The binder covered a largely hydrophobic surface on a thioredoxin domain-containing protein from Piscirickettsiaceae, running from a long helix near the N-terminus across neighbouring loops and short helices. It was a 63-residue minibinder with two helices joined by a loop. All structures and binding effects were evaluated computationally, not measured.

Target: MKKPSSPPNPPEKDNPETKETQPLLQRNWVKNVLTAVFFIALYLAIRPFMQGDVAEGMAPQLTTESITGKEIHLKDYQGKPVVVHFWATWCPICEFERDGIENIAQDYAVINIATQSNDDEGLLTYANVHKMNADIIVNDFDGTLMKQFGARAVPATFIIGPTGKIEFVEVGYSTSIGLKARLWWLSQ

Starting binder: MNELERKKLKVFEKFVEIVTAILNAYDDGGHFVPFDDGDPEKYALPMIFNALQEFFIIYFLLD

Here is the predicted structure of the unmutated complex.
Amino acid sequence: MKKPSSPPNPPEKDNPETKETQPLLQRNWVKNVLTAVFFIALYLAIRPFMQGDVAEGMAPQLTTESITGKEIHLKDYQGKPVVVHFWATWCPICEFERDGIENIAQDYAVINIATQSNDDEGLLTYANVHKMNADIIVNDFDGTLMKQFGARAVPATFIIGPTGKIEFVEVGYSTSIGLKARLWWLSQ
Amino acid sequence: MNELERKKLKVFEKFVEIVTAILNAYDDGGHFVPFDDGDPEKYALPMIFNALQEFFIIYFLLD
């Protein structure tokens, strides 16, 4: 009596489960680009609410003296960009920009306007303590210059192009890298 | 912590200092608005977003 033995079934072939990952969205440089685009879009959406009624078009004429008696005439900067920076001695946020503005002043024209702070002697003392270039500091004690430019908060930074036109305005903290990039572009 | 991570930490610490200064100036009656008719609420939040933008630009440039 012969019992047929069933051959063992071949082992079921396991297909290795292949999980395909989509690595493009996980790569660091893709994440950095998407993050940069998001913050650029957010900046552009918020920027109209930040600027207020700042001056556009040709910069107001500026004919004054520094606190050290140097003549400062904005018209003398035609043909090159110039930074007009508004600050105050009582402004804590302005302290974070001070060294950057002084660094920019080494390579570019800068007019550093102190609004509603001290008299000229007080500003000179402040500049000496904080190692600021007093020859480029203009006293806007009553805020008239700041109003002419249309700035309503400090710090405020204007870049006047080679033609005398306001090309860039930032109210709030600015990095020296961002300002230098704009100045370089306007110098071409 | 390597040199890159140390530089990124310094950038983050500066951002925190700037935001803290904005918030403290706002709480002290808006010590960034020079005119009596100014409105500190108009500028505080936009200044924080501006600082955040500057932080992210520098932070990712260090990559």

Every mutation was made in the binder and judged against the reference, the best design up to that point.

## Trial 1: F35V, Q53F

Loop residue F35 lay against target Q116, G143, M146, K147 and R152, and Q53 in helix 2 touched target Y43. Predicted binding was essentially unchanged, and the reference stayed. V35 kept only a backbone hydrogen bond to target Q116, while F53 reached target I40 as well as Y43. A loss and a gain may have cancelled.

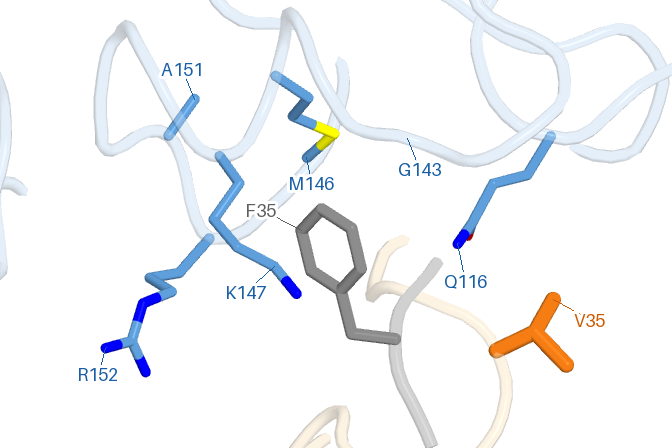
F35V near target Q116, M146, K147 and R152, with the old side chain gray, the new one orange and target residues blue. The close-ups each come from a single predicted structure, whose polar contacts are dashed; a bond that most other predictions lack is treated as absent in the text.

## Trial 2: P34A, G38A, E54Q

In the loop, P34 touched target W90, T115 and M146 and hydrogen-bonded to Q116, while G38 grazed target R152. E54 in helix 2 bonded to target T175 but sat near the like-charged E170.

Predicted binding was greatly improved, and this design became the reference. A34 added a backbone-to-backbone hydrogen bond with target R152, plausibly because alanine has the amide hydrogen that proline lacks. Q54 removed the likely repulsion and bonded to the backbone of target Y173 and T175. A38 remained peripheral. No single mutation could be credited.

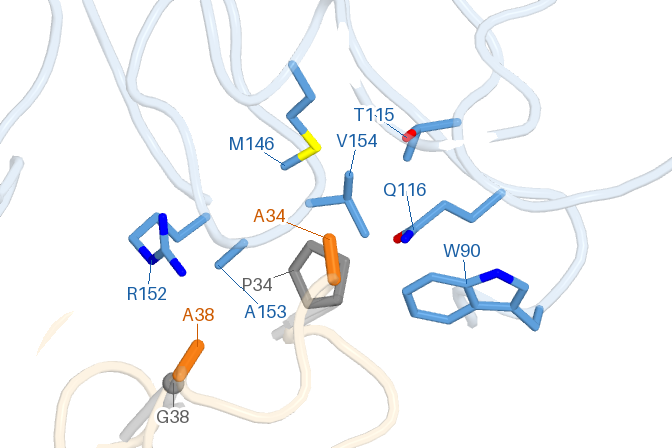
P34A and G38A near target W90, Q116, M146 and R152.

## Trial 3: E17F, F32Y, Q53H

E17 in helix 1 rested on target F96. Loop residue F32 touched target I93 and paired its backbone with V154, and Q53 met target L42 and Y43. The variant came out far behind in the prediction. It had no reliable pose, so contacts could not identify the cause.

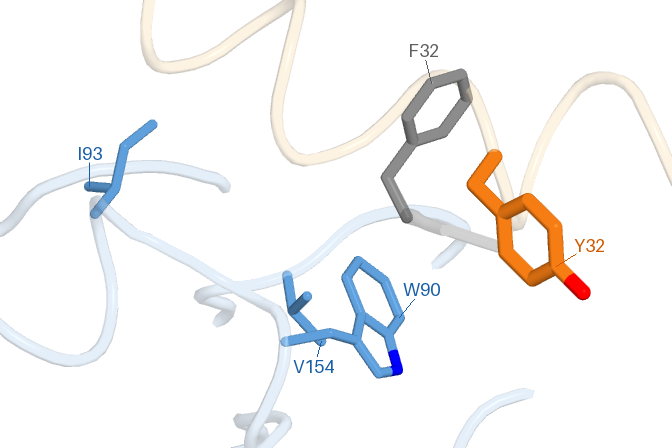
F32Y beside target W90, I93 and V154.

## Trial 4: A34N, Q54M

A34 made backbone bonds to target Q116 and R152, and Q54 bonded to target Y173 and T175. Predicted binding was sharply reduced, and the binder could not be placed with confidence. Methionine lacks glutamine's hydrogen-bonding amide, which may have mattered, although N34 could also have been responsible.

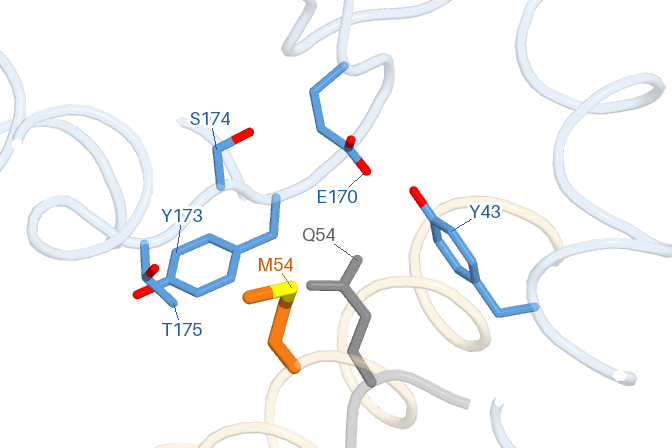
Q54M near target E170, Y173 and T175.

## Trial 5: I18V, A34P, Q54E

I18 in helix 1 lay against target F96 and Y173. The other two mutations restored starting residues at the positions bonded to target R152 and Y173. This combination fell far behind in the prediction. V18 kept both partners, but P34 lost the R152 backbone bond and E54 again sat near target E170. That fitted the reading of trial 2, though I18V confounded the comparison.

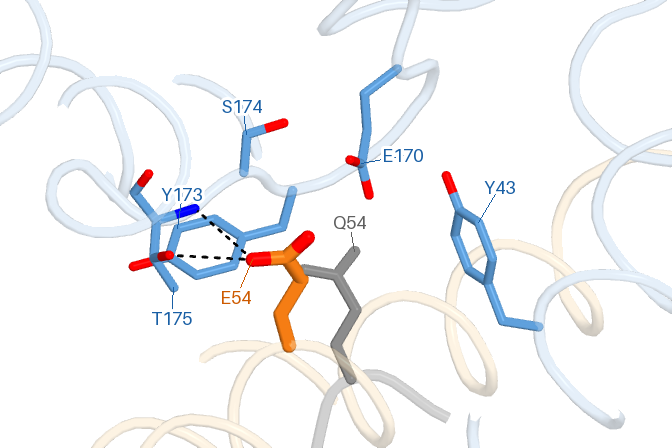
Q54E near target E170, Y173 and T175.

## Trial 6: E17V, F35L, I58Y

E17 touched target F96, F35 covered the target patch around M146 and R152, and I58 in helix 2 met target T175. A large reduction in predicted binding followed. The modelled pose was too uncertain to show which mutation did the damage.

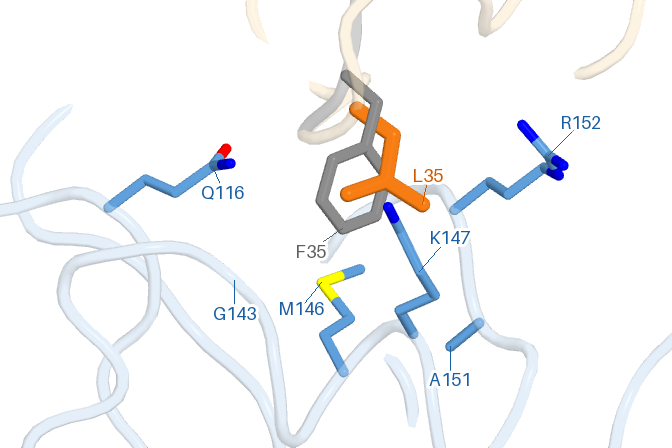
F35L beside target Q116, M146, K147 and R152.

## Trial 7: P40D, Q53F

P40 in helix 2 had no lasting target contact, and Q53 touched target L42 and Y43. Predicted binding was reduced. D40 also stayed off the target, while F53 spread across target F39, L42, Y43 and I46. The contacts did not explain the loss; replacing the proline may have altered the binder's own shape.

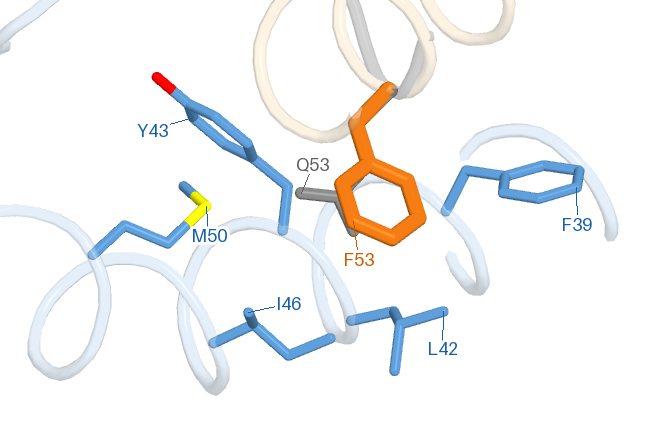
Q53F among target F39, L42, Y43 and I46.

## Trial 8: F32I, Q54L

F32 lay on target I93 and paired with the V154 backbone, while Q54 bonded to target Y173 and T175. The prediction put the variant far behind, without a dependable pose. Losing either the aromatic ring or the amide could have been the cause.

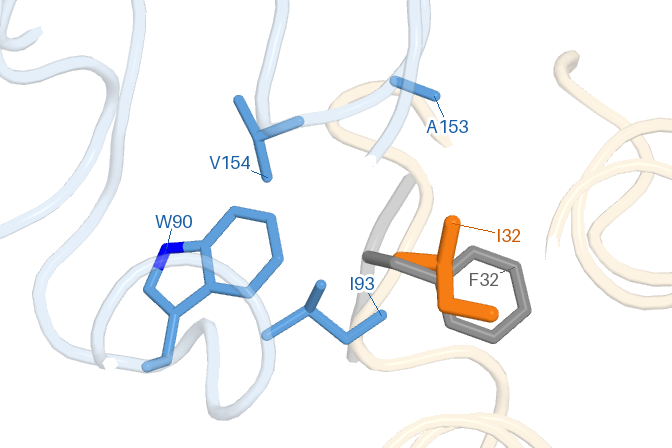
F32I near target W90, I93, A153 and V154.

## Trial 9: F49Y, F56L

Both positions were in helix 2, where F49 brushed target M50 and F56 rested on target F39. The variant came out about level in the prediction and was not kept. Y49 touched target L42, I46 and M50, and L56 still met target F39. Both sites seemed to tolerate another large, mostly nonpolar side chain.

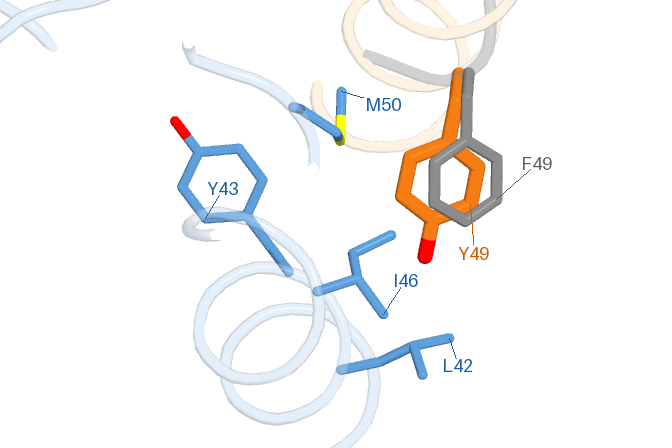
F49Y beside target L42, I46 and M50.

## Trial 10: A21L, F32L, M47S

A21 in helix 1 touched target F96, F32 touched target I93, and M47 in helix 2 lay over target G172. Predicted binding was much reduced. L21 still met F96, and S47 bonded to the target Y173 backbone. L32 kept its backbone pairing but lost I93, while binder K14 lost its bond to Y173 and binder F35 lost some packing. The new polar contact apparently could not make up for these losses.

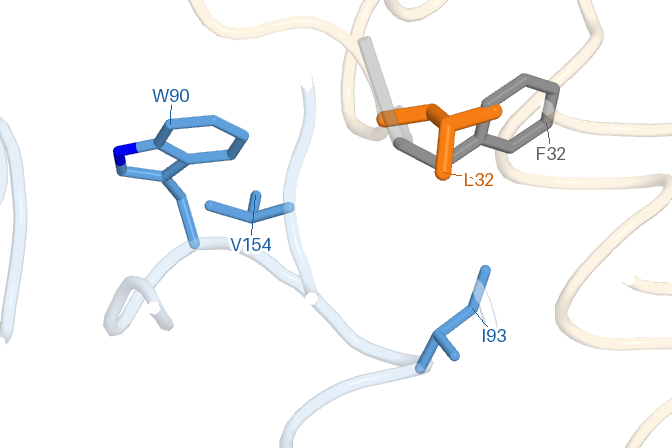
F32L near target W90, I93 and V154.

## Trial 11: K14R, H31K

K14 in helix 1 touched and hydrogen-bonded to target Y173, and loop residue H31 skimmed target W90, C91 and P92. The pair came out ahead in the prediction and became the reference. R14 turned to target F96, lying against it and bonding to its backbone, while K31 stayed marginal. Arginine's flat, hydrogen-donating tip may have suited that site, but its effect was not isolated.

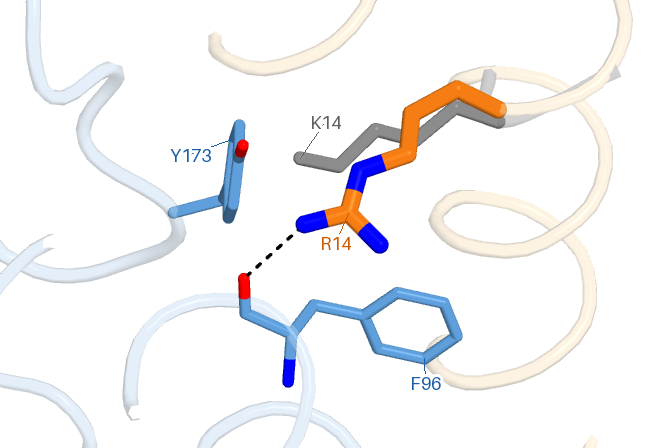
K14R beside target F96 and Y173.

## Trial 12: R14K, A34R

R14 engaged target F96, and A34 touched target M146 while bonding to Q116 and R152. Predicted binding dropped steeply. K14 returned to target Y173. R34 reached target W90 and kept the Q116 bond but lost M146 and R152, perhaps because a long, positive side chain fitted poorly near the target's arginine. Either mutation could have contributed.

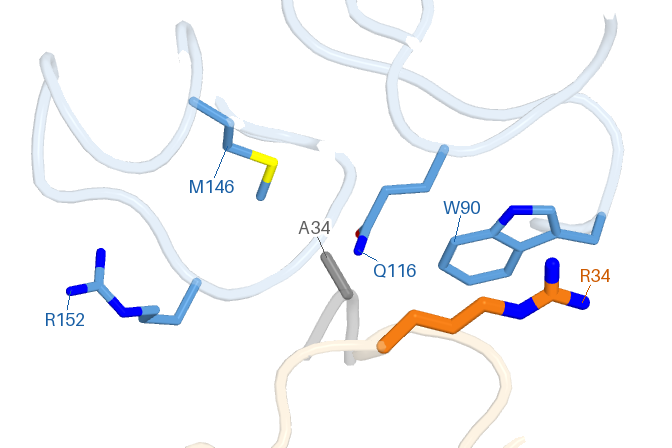
A34R among target W90, Q116, M146 and R152.

## Trial 13: E17K

E17 rested on target F96. Reversing its charge left predicted binding about the same, and the reference stood. K17 made the same contact, suggesting that it relied on the side chain's carbon stem more than its charge.

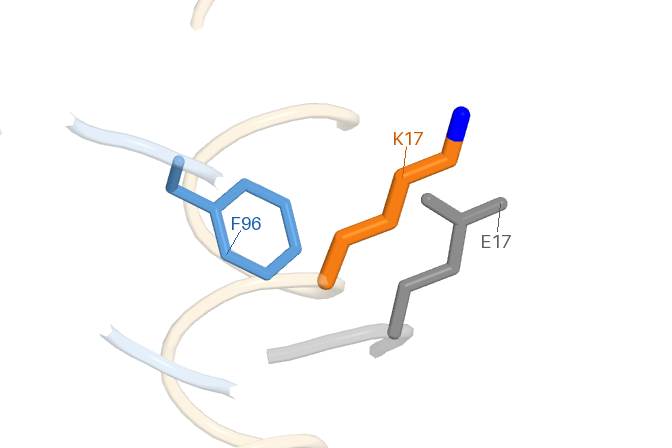
E17K next to target F96.

## Trial 14: P46E

P46 in helix 2 touched target M50. Predicted binding was improved, and the mutation was carried forward. E46 still touched M50 and formed no salt bridge. Elsewhere, binder M47 gained contact with target V171, binder N50 moved its backbone-directed bond from target Y173 to V171, and binder Q53 bonded to the target F39 backbone, while a few packing contacts were lost. Removing a proline from the helix may have let it settle more favorably.

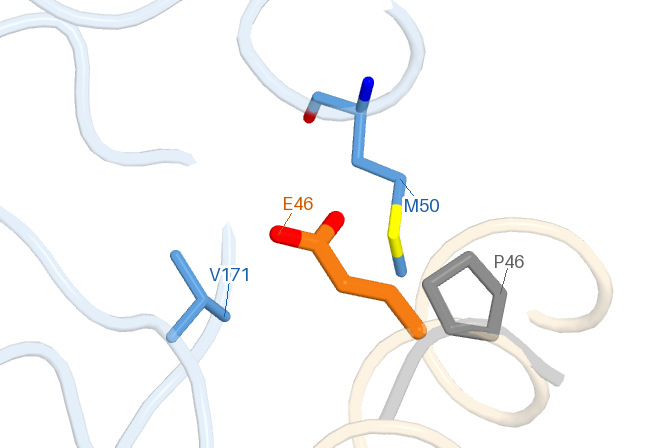
P46E near target M50 and V171.

## Trial 15: I18W, F49K

I18 touched target F96 and Y173, and F49 now lay against target I46 and M50. This design finished far behind in the prediction. W18 additionally reached target T175, but binder R14 lost its packing against F96 and binder F15 lost Y173, suggesting crowding. K49 kept only M50, perhaps a poor match for that nonpolar patch.

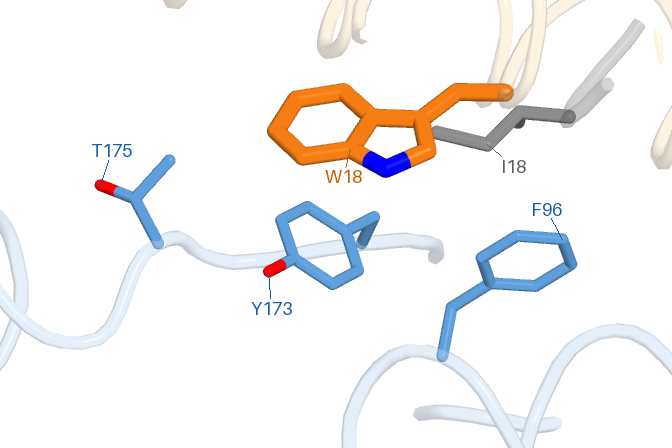
I18W among target F96, Y173 and T175.

## Trial 16: R14K, I18V, Q54L

R14 engaged target F96, I18 spanned F96 and Y173, and Q54 bonded to target Y173 and T175. Predicted binding was greatly reduced. K14 and L54 made only glancing contact, V18 lost Y173, and binder F15 and I58 lost their partners too. The interface probably loosened at several adjoining points.

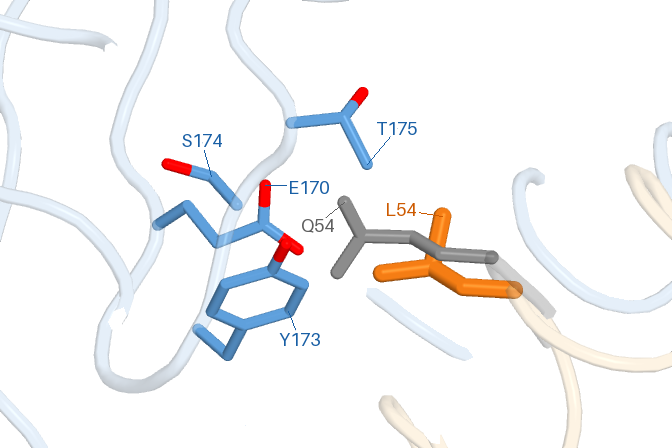
Q54L near target Y173, S174 and T175.

## The best design

The trial 14 design was the best overall. It carried K14R, H31K, P34A, G38A, P46E and E54Q, had a confidently modelled interface, and came out far ahead of the start in the prediction.

Final binder: MNELERKKLKVFERFVEIVTAILNAYDDGGKFVAFDDADPEKYALEMIFNALQQFFIIYFLLD

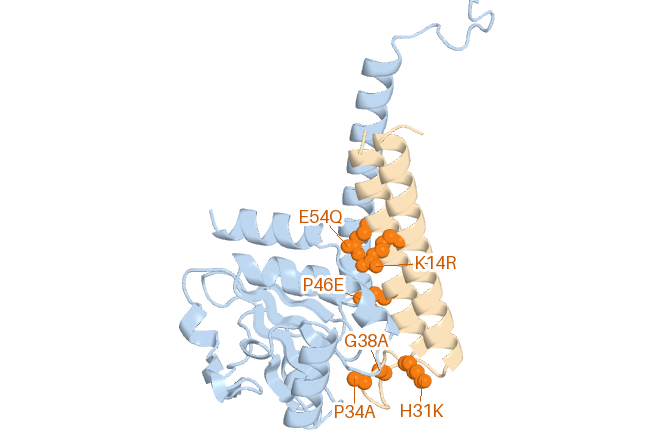
The final complex, with the target pale blue, the binder pale orange and side chains that differ from the start as orange spheres.

## What the predictions favored

Most mutations came in groups, so preferences at single positions remained inferences. Against target F96 and Y173, the predictions favored arginine at binder position 14 and a medium-sized isoleucine at 18, while 17 accepted either charge. In the loop they favored phenylalanine at 32 against target I93, and a small residue with a free backbone amide at 34 to pair with target R152. Binder F35 and D37 supplied packing and a salt bridge there, although F35V was tolerated alongside Q53F.

In helix 2, they favored glutamate over proline at 46, the only isolated gain. They also favored large, mostly nonpolar residues at 49 and 56 against the target's long helix, and a neutral amide at 54 to bond with target Y173 and T175.

They argued against an acidic or purely hydrophobic residue at 54, proline or larger side chains at 34, and replacing binder F32 or I18. Extra hydrophobic contact alone, as at 53, brought no predicted gain.